The target is a glycosyl hydrolase family 59 C-terminal lectin domain-containing protein, possibly just one domain of it: MLVTCDVFMENVKSGGVFVAARVDKGGQLVRSATGVFFWVFANGSYKVTNDLAGQLVLAEGLSGTRPFDWHNLSLYVKGQSAYGMLDGRQLWNVTGVSSPKNGWAAIGTYSFELAQFDNFNVLAE

The starting binder is a nanobody, numbered sequentially rather than by an antibody scheme: QVQLVETGGGLVQPGGSLRLSCTASGFTISGYMMTWYRQAPGKQRELVAVIFPDGSYTNYTDSVRGRFTISRDNTKNMVYLQMNSLKPEDTAVYYCNVGNGRSWGQGTQVTVSS

The site spans several target strands and adjoining loops. The binder's CDR2 and framework L47 cover a largely hydrophobic patch that includes target L2, Y76, M85 and L123. CDR1 meets target G88 and R89, while CDR3 reaches target W70 and D87. All structures and effects on binding here are computational predictions, not measurements.

We begin with N59F + G99A. Binder N59 touches target L123 and hydrogen-bonds to the A124 backbone, while binder G99 only grazes the target. Swapped into the starting design, the pair boosts predicted binding and gives us the current lead. F59 spreads across target L2, Y76, L123, A124 and E125, and binder Y60 gains a backbone hydrogen bond with A124. A99 makes little contact, so burial of the new ring is the likelier cause, though neither mutation is tested alone.

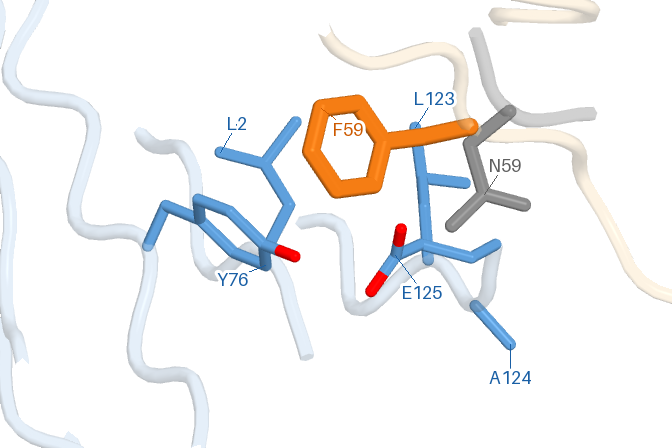
N59F is shown with target L2, Y76, L123, A124 and E125, with the old side chain gray, the new one orange and target residues blue. Here and below, any dashes link polar atoms that lie close in one sampled model; the text counts only contacts that most of the models share.

Next comes F52Y + F59Y + N100W. Binder F52 rests on target L2, Y76 and M85, F59 lies on the same patch, and N100 touches target D87. Against the current lead, this mutant likely loses on binding by a wide margin. It has no reliable modelled pose, so contacts cannot explain the loss.

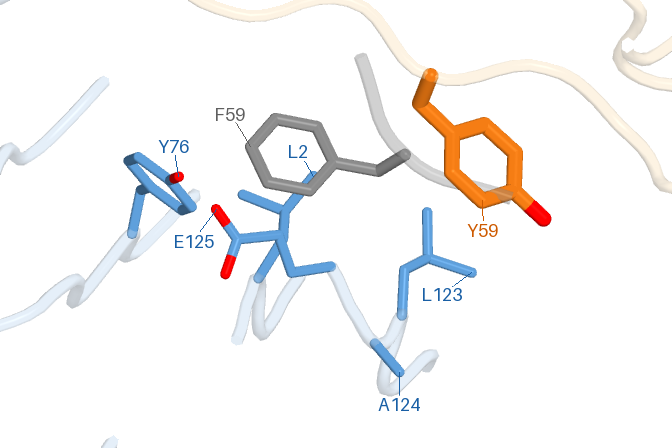
F59Y is shown with target L2, Y76, L123, A124 and E125.

G31D + F52L changes a glycine that skims target G88 and R89, along with the ring over L2, Y76 and M85. For this binder, the pair hinders predicted binding. D31 stays at the margin, while L52 keeps only M85. Leucine is still hydrophobic, but it may cover this surface less well than a flat ring.

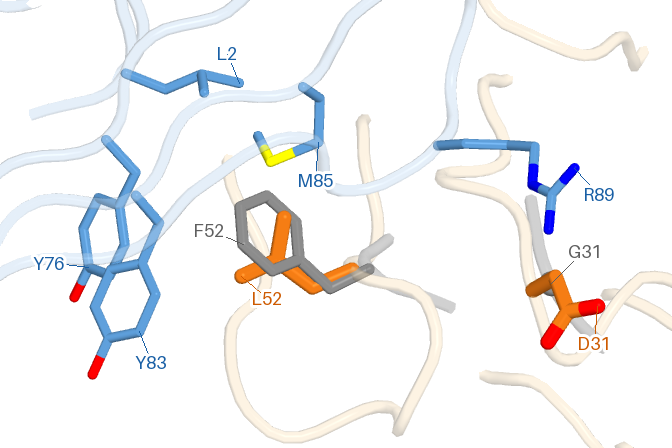
F52L and G31D are shown with target L2, Y76, Y83, M85 and R89.

G31F + F59M replaces the same glycine and the ring spanning target L2, Y76 and L123 through E125. For the binder carrying both, predicted association is about on par with the current lead, which we keep. M59 reaches the same residues as F59, and F31 leans on target R89. A flexible nonpolar chain can apparently serve at 59, though F31 could be masking a cost.

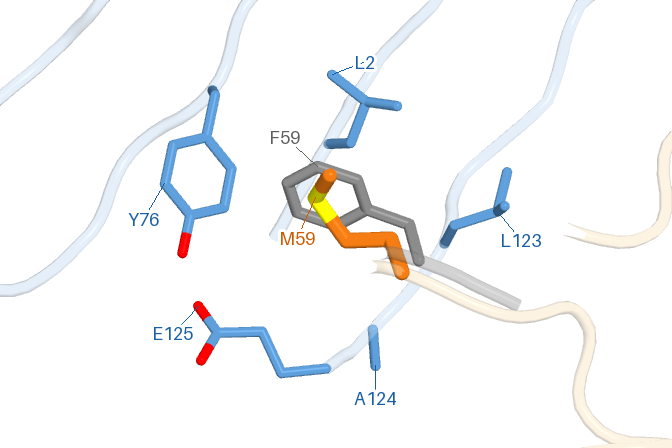
F59M is shown with target L2, Y76, L123, A124 and E125.

In G31N + V50F + R102L, the marginal G31 changes along with V50, which touches target L2 and L123, and R102, which lies against target W70. Following these mutations, the binder is predicted to bind much more weakly. No dependable pose emerges. Crowding at 50 or the loss of arginine at 102 could be responsible, but both are guesses.

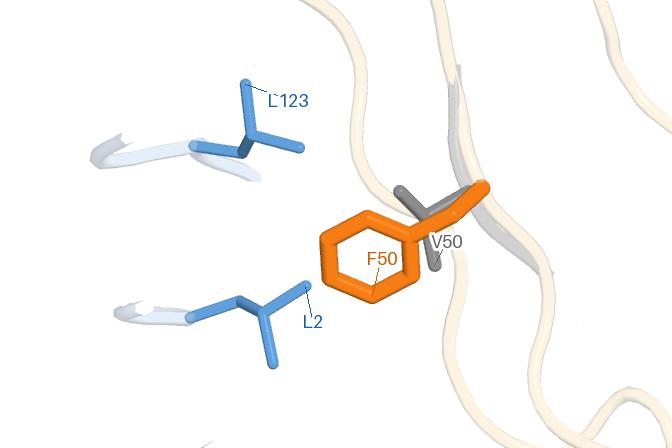
V50F, laid onto the earlier design's pose, is shown with target L2 and L123.

Y57F + F59Y takes a hydroxyl from the binder ring touching target Y76 and adds one to the ring spanning L2, Y76 and L123 through E125. Swapped into the current lead, the change severely impairs predicted binding. F57 reaches L2, Y76 and E125, but Y59 retains only L123, and binder V50 loses its contacts. Burying a hydroxyl is costly without a hydrogen-bond partner, which may disfavor tyrosine at 59.

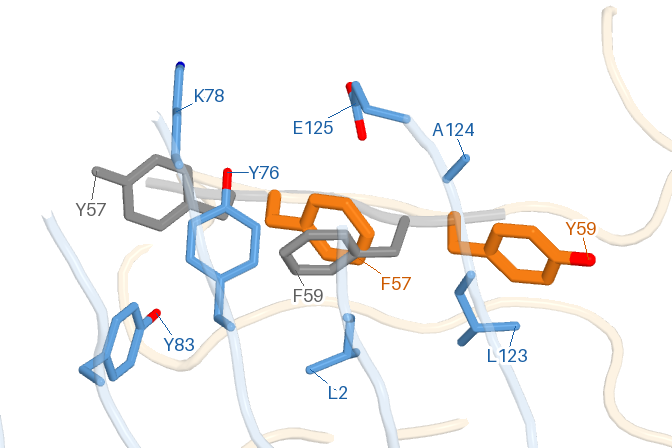
F59Y and Y57F are shown with target L2, Y76, K78, Y83, L123, A124 and E125.

Now consider M33Y + T58N. Binder M33 touches target S74, M85 and G88 and shares a backbone hydrogen bond with G88, while T58 only brushes A124 and E125. Against the current lead, the pair likely loses heavily on binding. Y33 keeps the hydrogen bond but trades S74 for R89, and N58 remains peripheral. Binder F52 loses L2 and M85, and P53 also loses M85, suggesting that the bulkier Y33 disturbs CDR2's fit.

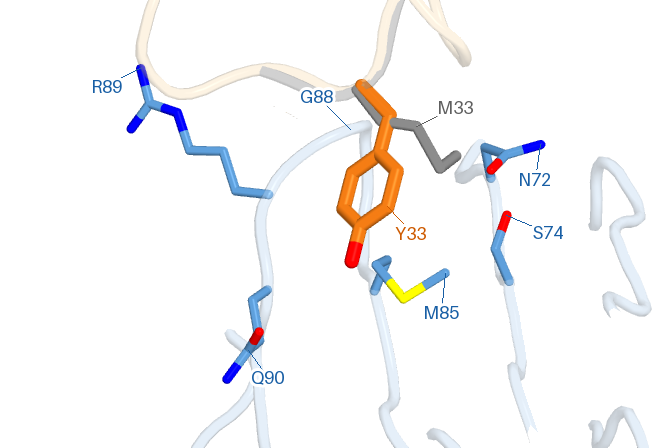
M33Y is shown with target N72, S74, M85, G88, R89 and Q90.

F52M + F59Y replaces both phenylalanines that share target L2 and Y76. For this binder, the combination greatly hinders predicted binding. M52 makes only faint contact with L2 and M85. Y59 keeps the contacts of F59 this time, so the thinner packing at 52 is the more visible problem, although the hydroxyl may still carry a cost.

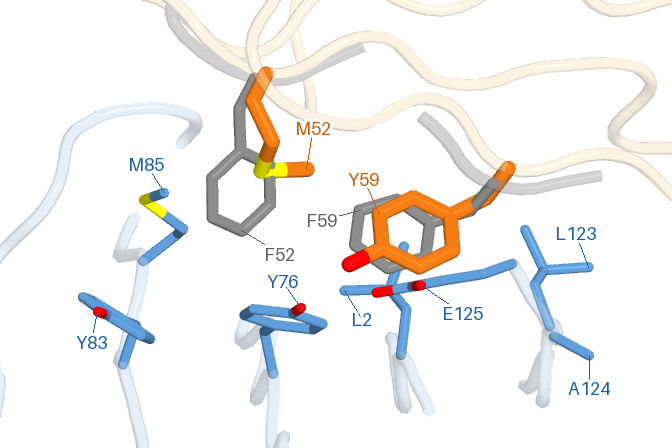
F59Y and F52M are shown with target L2, Y76, Y83, M85, L123, A124 and E125.

Y32T + N100P alters CDR1 and CDR3, where Y32 rests against target R89 and N100 against target D87. For the binder carrying this pair, predicted association is favored, and the mutant becomes the current lead. T32 makes only glancing contact, but P100 nestles among target D6, W70, H71, N72 and D87. Proline's compact ring probably suits this spot and may stiffen the loop, though its effect cannot be separated from that of T32.

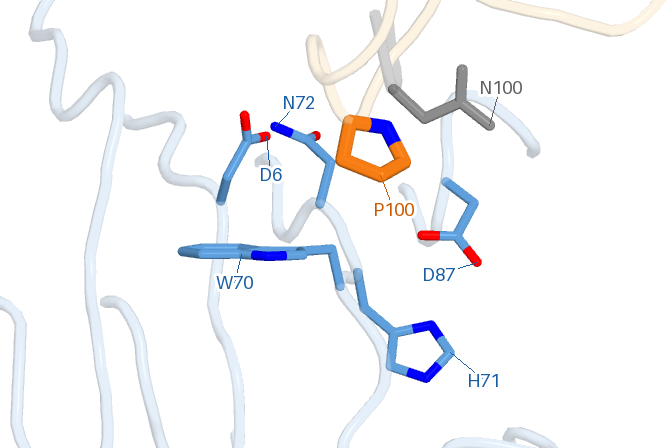
N100P is shown with target D6, W70, H71, N72 and D87.

V50L + F52L + Y57F reworks CDR2, where V50 touches target L2 and L123, F52 covers L2, Y76 and M85, and Y57 meets Y76. Following these mutations, predicted binding is far weaker. L52 keeps the same partners and F57 gains new ones, but L50 loses L123 and binder F59 loses L2. The residues may be competing for one surface, so a longer contact list need not mean a better fit.

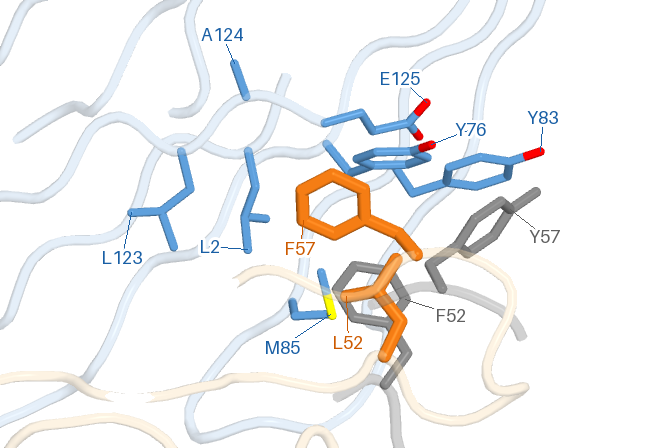
Y57F and F52L are shown with target L2, Y76, Y83, M85, L123, A124 and E125.

F52S + A99I + R102K changes the ring over target L2, Y76 and M85, an alanine now touching N72, and an arginine that lies against W70 and forms a salt bridge with D118. Swapped into the current lead, the trio sharply impairs predicted binding. S52 scarcely reaches Y76, and K102 finds no stable partner despite keeping the charge. I99 still meets N72, but binder P100 loses D6, W70 and H71. Both CDR2 and CDR3 seem to lose their grip.

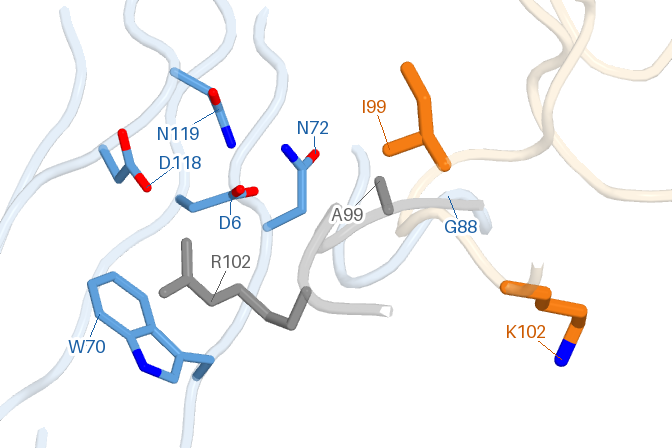
A99I and R102K are shown with target D6, W70, N72, G88, D118 and N119.

In D54N + F59N + G101V, binder D54 has no lasting contact, F59 spans the hydrophobic patch, and the G101 backbone hydrogen-bonds to target D6. Against the current lead, this mutant likely ties on binding and is not carried forward. N54 stays free, and N59 retreats to L123 and a hydrogen bond with the A124 backbone. V101 keeps the D6 bond, while binder R102 engages target D69 and the W70 backbone. A gain in CDR3 may offset the missing ring.

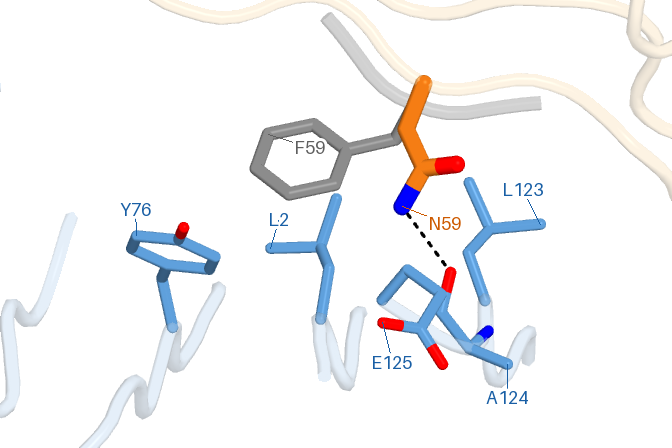
F59N is shown with target L2, Y76, L123, A124 and E125.

F52L + F59W + G101S again changes both rings over target L2 and Y76, plus the glycine bonded to D6. For this binder, the set strongly hinders predicted binding. L52 keeps its partners and adds Y83, and S101 preserves the backbone bond. W59, however, touches only L123, and binder Y60 loses its bond with A124. Tryptophan may be too large to settle here, though F52L could also contribute.

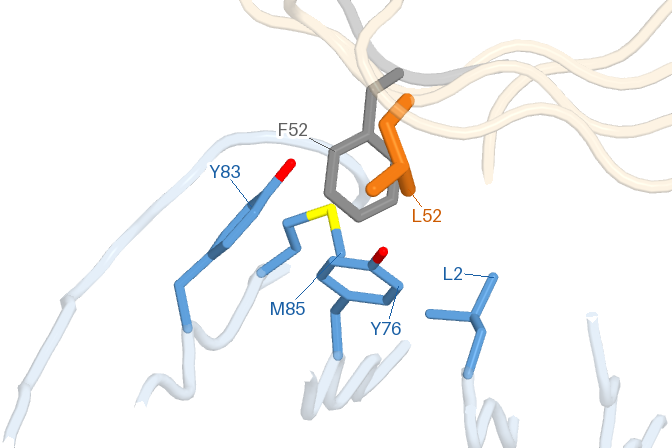
F52L is shown with target L2, Y76, Y83 and M85.

G31N + P100R replaces the glycine near target G88 and R89 and the proline seated among D6, W70, H71, N72 and D87. For the binder carrying these mutations, predicted association is disfavored relative to the current lead. N31 remains marginal. R100 forms a salt bridge with D69 and a hydrogen bond to the W70 backbone, but gives up D6 and N72. These polar links probably do not repay the loss of proline's fit and rigidity.

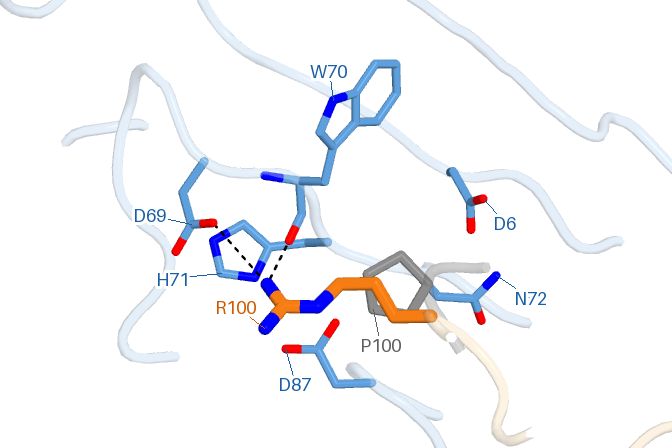
P100R is shown with target D6, D69, W70, H71, N72 and D87.

G31H + S56G + G101V changes the glycine skimming target G88 and R89, a serine with no stable contact, and the glycine bonded to D6. Following these mutations, the binder is predicted to bind more strongly, and it becomes the current lead. H31 and G56 add no real contact, and V101 keeps the D6 bond. Binder R102 leaves D118 and the W70 side chain for a salt bridge with D69 and a hydrogen bond to the W70 backbone. The other V101 mutant forms these same links, so valine may shape the loop favorably, though it is never tested alone.

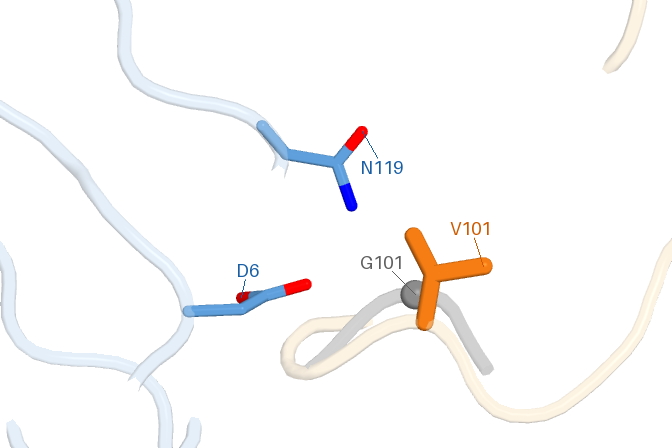
G101V is shown with target D6 and N119.

T32Y + F59N restores two starting residues, replacing a threonine that grazes target D87 and G88 and the ring over L2, Y76 and L123 through E125. Swapped into the current lead, the pair impairs predicted binding. Y32 contacts G88 and R89. N59 touches L123 and hydrogen-bonds to the A124 and E125 backbone, but leaves L2 and Y76, while binder Y60 and R65 lose A124. The reduced hydrophobic cover is a plausible cause, although Y32 may share in the loss.

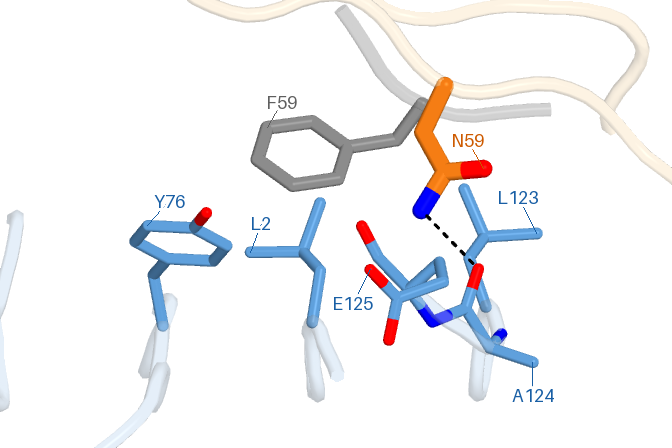
F59N is shown with target L2, Y76, L123, A124 and E125.

The best design overall carries G31H + Y32T + S56G + N59F + G99A + N100P + G101V. It has a confidently modelled interface and is predicted to bind far better than the start: QVQLVETGGGLVQPGGSLRLSCTASGFTISHTMMTWYRQAPGKQRELVAVIFPDGGYTFYTDSVRGRFTISRDNTKNMVYLQMNSLKPEDTAVYYCNVAPVRSWGQGTQVTVSS

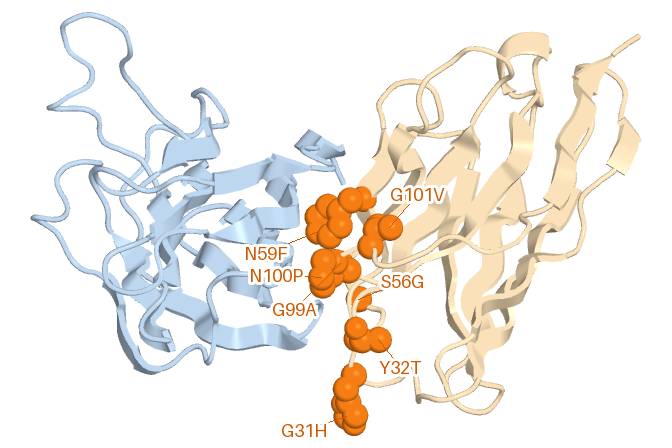
The final complex is shown with the target pale blue, the binder pale orange and the side chains that differ from the start as orange spheres.

The predictions favor a closely fitted hydrophobic cover over target L2, Y76, M85 and L123. Binder F52 and F59 provide its core, supported by L47, V50, P53 and Y57. Keep phenylalanine at 52, since every mutant replacing it fares worse. At 59, phenylalanine is favored and methionine appears tolerated, while tyrosine and tryptophan occur only in heavily disfavored mutants. Avoid extra bulk at 33 and 50, and preserve the backbone hydrogen bonds from binder M33 to target G88 and from Y60 to A124.

In CDR3, the predictions favor a small A99 beside target N72, a compact P100 against W70 and its neighbors, V101 with its backbone bonded to D6, and R102 reaching D69 and the W70 backbone. Mutants with large residues at 99 or 100, or without arginine at 102, are all disfavored. Binder positions 31, 54 and 56 contribute little direct contact. Because every mutant combines mutations, these preferences remain inferences about individual residues.